Designing a nanobody against an Immunity protein 52 domain-containing protein

The target, an Immunity protein 52 domain-containing protein: MSPASRLGAWTTVAKVLSEAVKIWRPLLATVDTRTYDGVFPDRPGVGWMIYLPTILTEQHVPEARALVSVLDENNKQIGTIVVSVTDAPFSGTDPEHVRSANAIEVRLVDQDLLPRYIDL

The starting nanobody, numbered sequentially along its chain: QVQLQESGGGLVQAGGSLRLSCAASGRTFSNDIVGWFRKAPGKEREFVAAIDFSSGSTYYADSVKGRFAFSRDNAKNTVYLQMNSLKPEDTAVYYCVAIQRLPLNSGGILRIGYWGQGTQVTVSS

This is the structural model for those sequences.
């Protein structure tokens, strides 16, 4: 196993996010959104990953590097995790990572899928 | 800036105990959720335990339930994971993760943004 996996692959981080969502049932959840500037200051950024309580497909968010369904205890989908980077841990100082996260952010806003802080 | 520092790992014989610490600098754990995950060689990362600071509720993986227990010291901004009856299969690097709640107008936003460096636990037979 590579030493670069200290926090784990994106799949491990997505599992952490999924478990938190199942337990606390948030309206929205993110990973690694505080180390870079997003596009829209009035709403949460995407960061490495964002959970939304909506069923999302590649047609909704073609910029996503991965989409992970979050299921409840009855195997019903309660939302989707959208992942911005899958080939390395997210870094807010890597311009390719920030570009990917921001492209997803723009897409979600364009589709009216990313709520403003005031509406949450 | 927020940093998490794990400590308390080490080498212990099977059946022994260790207490892990996760201390935060740069902010307090007021509404945070703090979780522990572990990575053993050749195994997937797995959830170990979490504590919700707002409610005091604790959550444990089945593999550690009854053996591991949380405590906290709010004055020191630190959580502790007491690990008793340790087994060789508990050998791993243990990572602390902090999850923020963002109670802006509606509440219900979680942000996972703080990760520790890890502390090695080795349990010999």
């Amino acid at each position: 196993m590579s030493p670069a996996s200290r926090l784990g692959a994106w799949t491990t981080v997505a599992k952490v996010l999924s478990e938190a969502v199942k337990i606390w049932r948030p309206l929205l959840a993110t990973v690694d959104t505080r180390t870079y500037d997003g596009v829209f200051p009035d709403r949460p950024g995407v960061g490495w990953m964002i959970y939304l309580p909506t069923i999302l497909t590649e047609q909704h968010v073609p910029e996503a590097r991965a989409l992970v369904s979050v299921l409840d205890e009855n195997n019903k989908q309660i939302g989707t995790i959208v992942v911005s980077v899958t080939d390395a841990p997210f870094s807010g100082t890597d311009p390719e990572h920030v570009r990917s996260a921001n492209a997803i952010e723009v897409r979600l806003v364009d589709q009216d899928l990313l709520p403003r802080y005031i509406d949450l | 800036q927020v940093q998490l520092q794990e400590s308390g790992g080490g080498l212990v014989q099977a059946g022994g105990s260790l207490r892990l610490s996760c201390a935060a600098s740069g902010r307090t754990f007021s509404n945070d959720i703090v979780g522990w995950f572990r990575k053993a060689p050749g195994k997937e990362r797995e959830f170990v335990a979490a504590i919700d600071f707002s409610s005091g509720s604790t959550y444990y993986a089945d593999s550690v339930k009854g053996r591991f227990a949380f405590s906290r010291d709010n004055a020191k901004n630190t959580v502790y994971l007491q690990m008793n009856s340790l087994k060789p299969e508990d050998t791993a690097v243990y990572y602390c993760v902090a999850i923020q709640r963002l109670p802006l107008n509606s509440g219900g936003i979680l942000r996972i943004g703080y990760w520790g460096q890890g502390t090695q636990v080795t349990v010999s037979s």

All structures and outcomes here are computed predictions, unverified by measurement.

Does S106→L/L110→V, in the binder's CDR3 loop, compromise binding relative to the starting design? Prediction: yes, severely. Originally, S106 hydrogen-bonds to target L120, while L110 rests against target A20, P26 and A29 and pairs its backbone with L28 and T30. The variant cannot be placed reliably on the target, so its contacts offer no explanation. The starting design remains the template, the best design so far, on which each step builds.

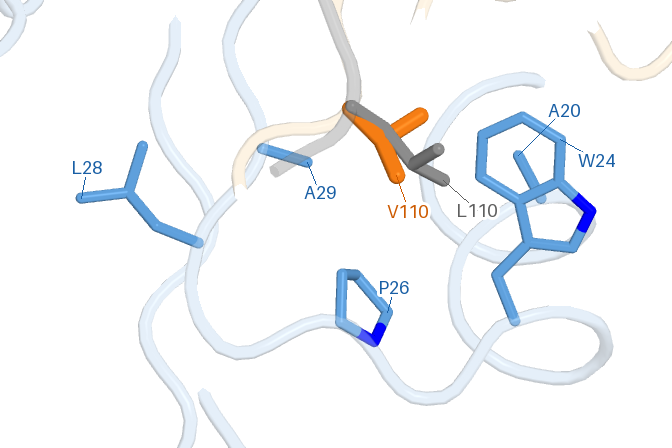
L110→V near target A20, W24 and P26, with the old side chain gray, the new one orange and target residues blue. The close-ups each come from a single predicted structure, whose polar contacts are dashed; a bond that most other predictions lack is treated as absent in the text.

Does the G108→F variant still hold onto the target as well as before? Prediction: yes, and even better. This CDR3 glycine offers only a backbone hydrogen bond to target L27. Phenylalanine keeps that bond and lays its ring against target W24 and P26, probably burying nonpolar surface that glycine leaves open. The swap joins the template.

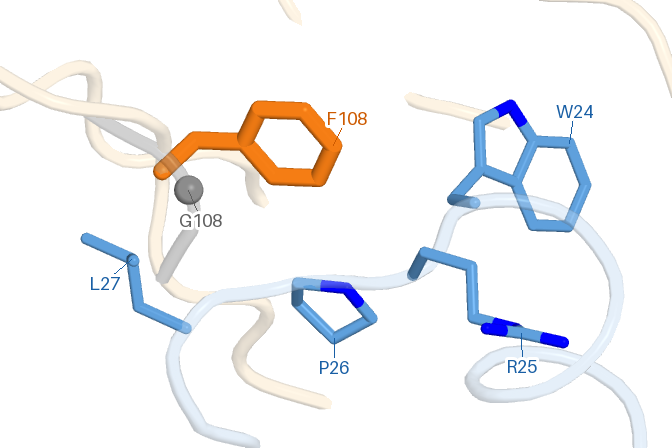
G108→F beside target W24, P26 and L27.

Would G113→P, in CDR3, be a gain or a loss for binding? Prediction: a loss. Glycine and proline each only graze target D32, so the contacts say little. Proline's rigid ring may restrict the backbone unfavorably here.

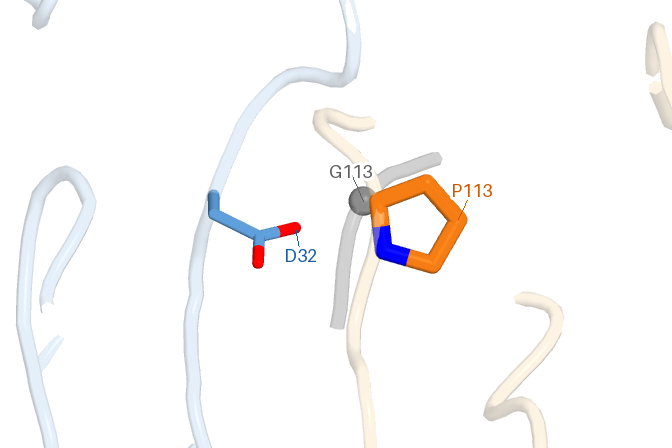
G113→P beside target D32.

Would you expect Y59→S, in CDR2, to destabilise the complex? Prediction: no, stability likely stays about the same. Tyrosine touches target I23 and W24, whereas serine reaches only I23. New contacts elsewhere, including binder Y114 against target R34, may compensate. The template keeps tyrosine.

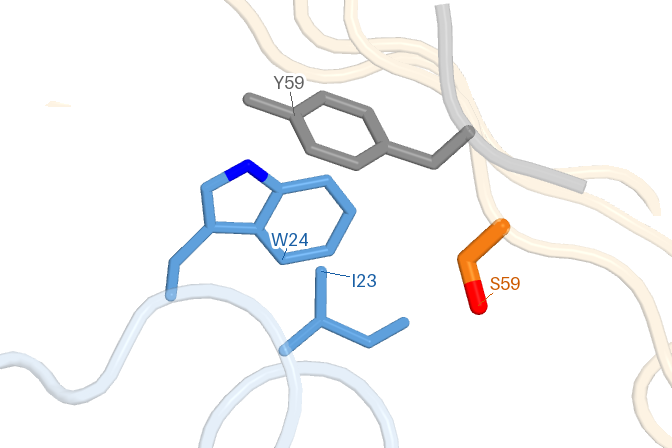
Y59→S with target I23 and W24.

True or false: compared with the template, L104→A/R111→D in CDR3 changes binding very little. Prediction: true. Alanine keeps leucine's contact with target L120 but loses L27. Where arginine merely brushes target T30 and T33, aspartate hydrogen-bonds to them and forms a salt bridge with R34. Lost packing, or the cost of stripping water from charged groups, may cancel that benefit. Neither swap is kept.

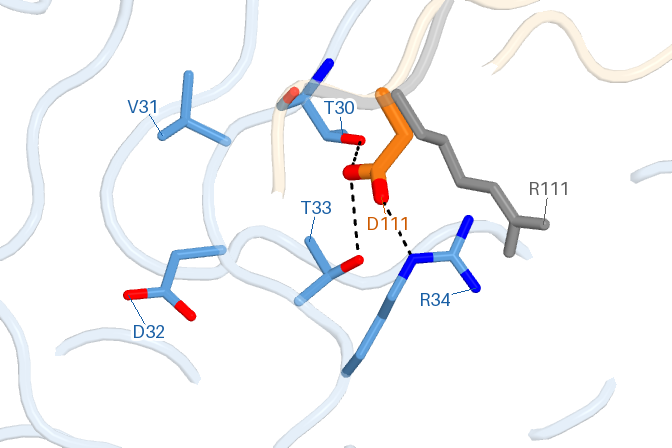
R111→D near target T30, T33 and R34.

Does the binder's D32→A/F108→H compromise binding? Prediction: yes, it does. Binder D32, in CDR1, has no lasting target contact, and neither does its replacement. The nanobody docks differently, with histidine leaving phenylalanine's site on target W24 and P26 for target D32, T33, W48 and F90. A more polar ring may suit the original patch poorly, though the swaps are not tested separately.

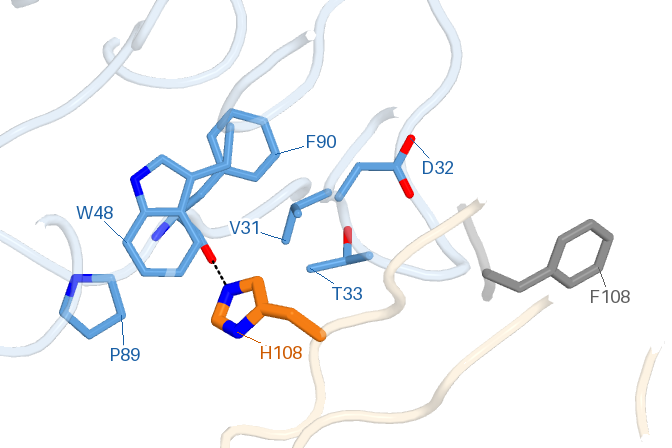
F108→H near target D32, W48 and F90, with the old binder laid onto the new pose.

Does the I33→W/L102→F variant hold on as well as the template? Prediction: no, it holds on less well. In CDR1, isoleucine touches target W24, and tryptophan reaches I23 as well. CDR3 position 102 makes no steady contact with either side chain. The added bulk may fit awkwardly, but the contacts do not show why binding should suffer.

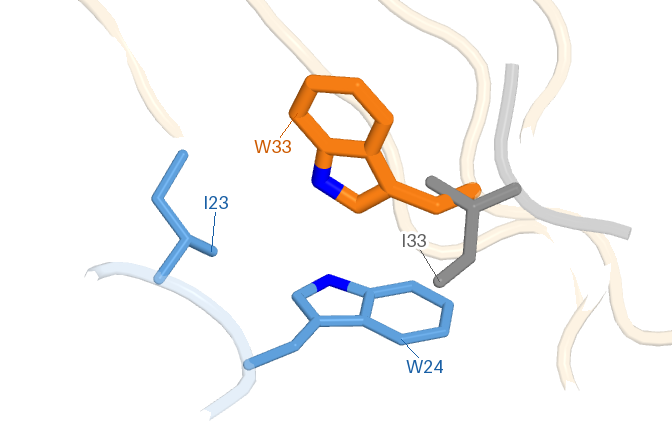
I33→W beside target I23 and W24.

Would N105→M, in CDR3, be a gain or a loss for binding? Prediction: neither one. Asparagine and methionine make the same backbone hydrogen bond with target L120, which probably explains why this change of side chain matters so little. The template is unchanged.

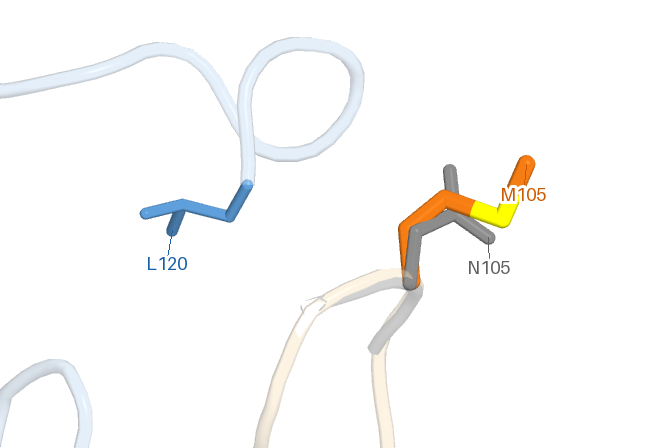
N105→M beside target L120.

Would you expect I109→D, in CDR3, to destabilise the complex? Prediction: yes, it is likely much less stable. Isoleucine lies against target L28 and Y117. Aspartate instead hydrogen-bonds to target T30 and the backbone of D32 and T33, bringing its negative charge close to that of D32. The pose shifts, and binder F108 loses its bond to target L27. Repulsion and lost hydrophobic packing plausibly outweigh the new bonds.

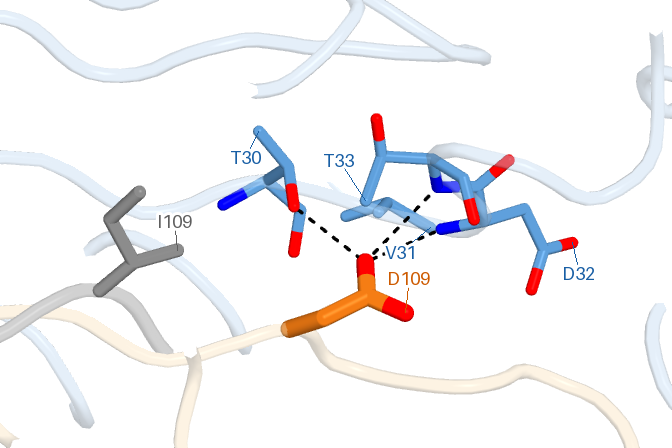
I109→D near target T30, D32 and T33, with the old binder laid onto the new pose.

True or false: I112→M, in CDR3, changes binding very little. Prediction: true. Methionine preserves isoleucine's contacts with target L17 and V31 and adds V16. The backbone bond to target T30 survives, while that to D32 goes. This hydrophobic patch seems to accept either side chain, and the template keeps isoleucine.

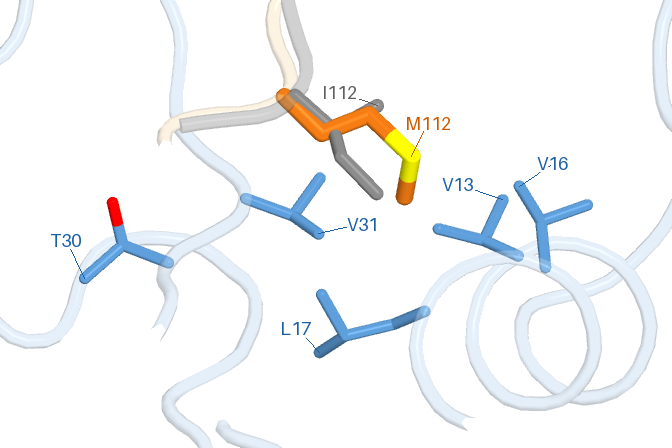
I112→M among target V16, L17 and V31.

Does I112→P compromise binding relative to the template? Prediction: yes, badly. Proline touches only target V31, giving up L17 and the backbone bonds to T30 and D32, and the pose shifts. Unlike isoleucine or methionine, proline has no backbone NH to donate, so it probably breaks the strand-like pairing between CDR3 and the target.

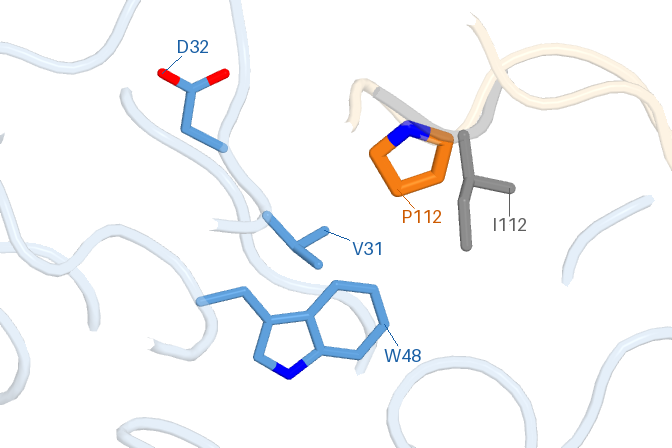
I112→P near target V31 and D32, with the old binder laid onto the new pose.

With I33→W alone, does the binder hold on as well as before? Prediction: no, its grip weakens. Tryptophan contacts target W24, as isoleucine does, but binder Y59 loses W24 while binder I99 and L110 gain it. The large ring may disturb the packing there, and it evidently needs no help from L102→F to incur a predicted loss.

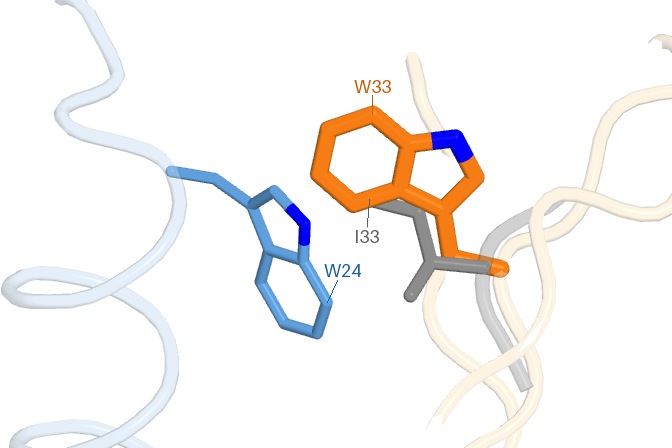
I33→W beside target W24.

Would N105→G/G113→L be a gain or a loss for binding? Prediction: a gain. Glycine at 105 gives up the backbone bond to target L120, while leucine at 113 turns a glancing touch on target D32 into close contact. Binder R111 also settles against that aspartate, and binder L110 reaches target W24. Snugger packing along CDR3 may be the reason, though neither swap can take sole credit. Both enter the template.

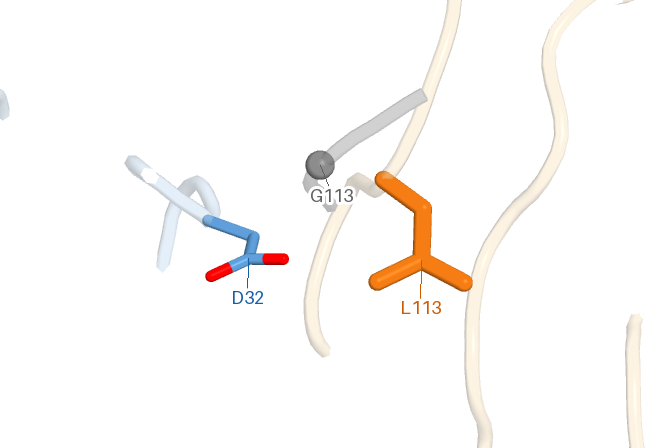
G113→L beside target D32.

Would you expect L113→F to destabilise the complex? Prediction: yes, it likely does. Leucine sits on target D32, but phenylalanine, in a different docking pose, meets target L28, P44, Y117 and L120 and forms backbone bonds with L27 and L28. The ring may be too bulky for leucine's place.

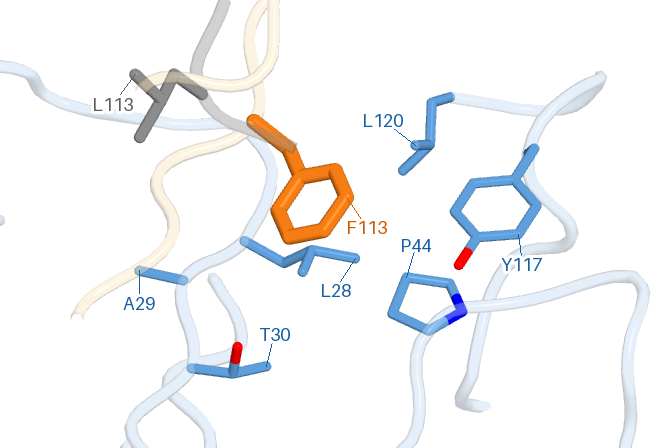
L113→F near target L28, P44, Y117 and L120, with the old binder laid onto the new pose.

True or false: L113→P/Y114→D changes binding very little. Prediction: false; binding deteriorates. Proline contacts target R34 in place of D32. Tyrosine at 114 leans on R34, whereas aspartate finds no steady partner despite its complementary charge. A stiffer backbone, the missing ring or both could be responsible.

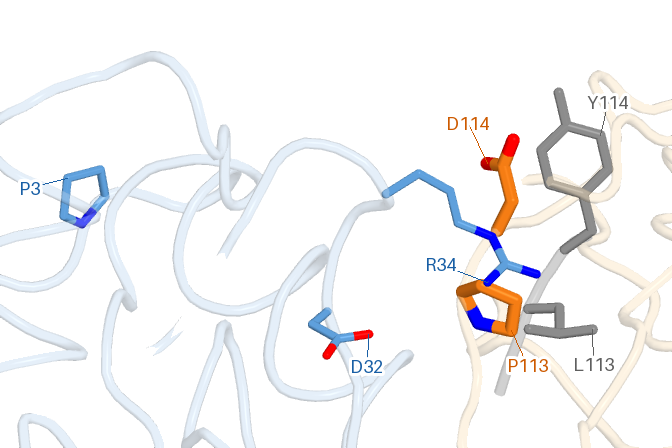
L113→P/Y114→D with target P3, D32 and R34.

Does Y59→W/F108→L compromise binding? Prediction: yes, it does. Tryptophan still meets target I23 and W24, and leucine retains phenylalanine's partners, target W24, P26 and L27. Framework residue F47 loses target E19, but the cause is unclear. Leucine may cover its patch less fully, or tryptophan may crowd its neighbours.

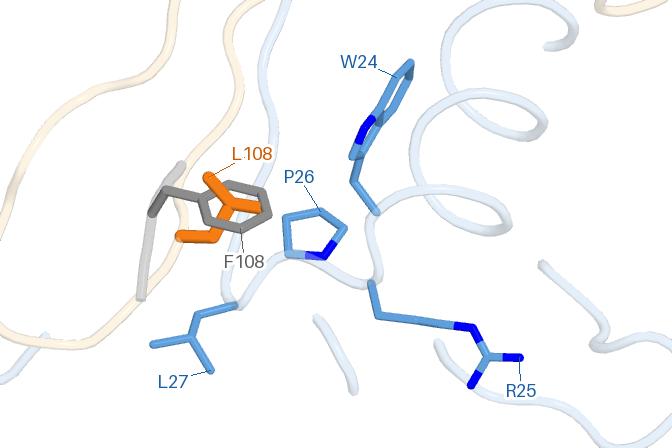
F108→L beside target W24, P26 and L27.

Does the CDR3 variant I99→L/R111→L hold on as well as the template? Prediction: no, far less well. Position 99 goes from skimming target A20 to contacting V16. Position 111 leaves target D32 for W24, A29 and a backbone bond with T30, all partners of binder L110 in the template. L110 itself loses target A20 and W24, suggesting that the loop slips out of register.

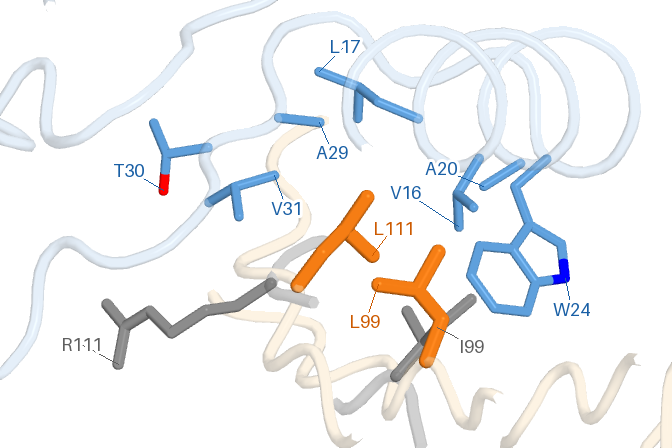
I99→L/R111→L near target V16, A20, W24 and A29.

Would L110→T be a gain or a loss for binding? Prediction: a large loss. Threonine keeps the backbone bonds to target L28 and T30 and the contact with P26, but lets go of A20, W24 and A29. Binder I112 also loses its bond to target D32. A short, polar side chain apparently cannot fill this hydrophobic site.

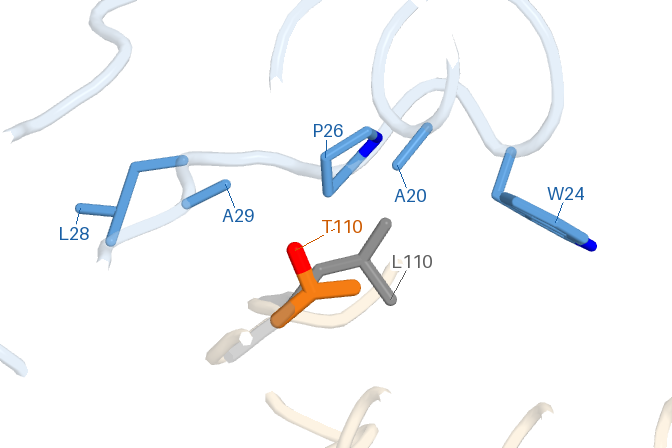
L110→T among target A20, W24, P26 and A29.

The best design overall carries N105→G/G108→F/G113→L. It is predicted to bind far better than the start, with moderate confidence in the modelled interface.

Its sequence: QVQLQESGGGLVQAGGSLRLSCAASGRTFSNDIVGWFRKAPGKEREFVAAIDFSSGSTYYADSVKGRFAFSRDNAKNTVYLQMNSLKPEDTAVYYCVAIQRLPLGSGFILRILYWGQGTQVTVSS

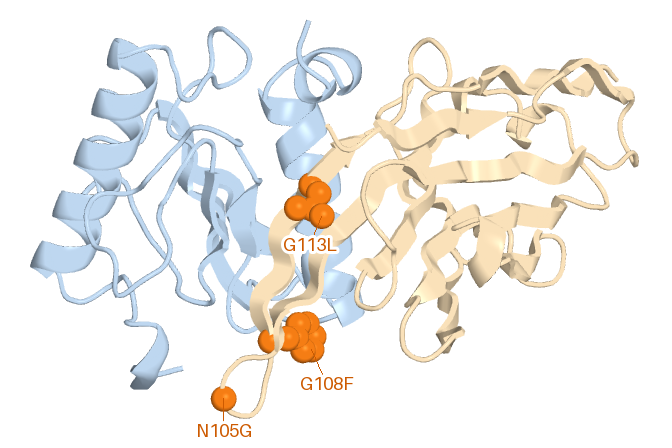
The final complex, with the target pale blue, the binder pale orange and the changes N105→G/G108→F/G113→L as orange spheres.

The predictions favor a CDR3 whose backbone pairs with target L27, L28, T30 and D32 while hydrophobic side chains cover the adjoining surface. That means phenylalanine at binder 108 for target W24 and P26, isoleucine at 109 for target L28, leucine at 110 for the site around target A20 and A29, and isoleucine or methionine at 112 for target V16, L17 and V31. Leucine at 113 is favored together with glycine at 105.

The same predictions argue against proline at binder 112 or 113, a negative charge at 109, a small polar residue at 110, and large rings at 33 or 113. Extra contacts alone are not enough, especially when they come at the expense of the loop's backbone pairing and hydrophobic fit.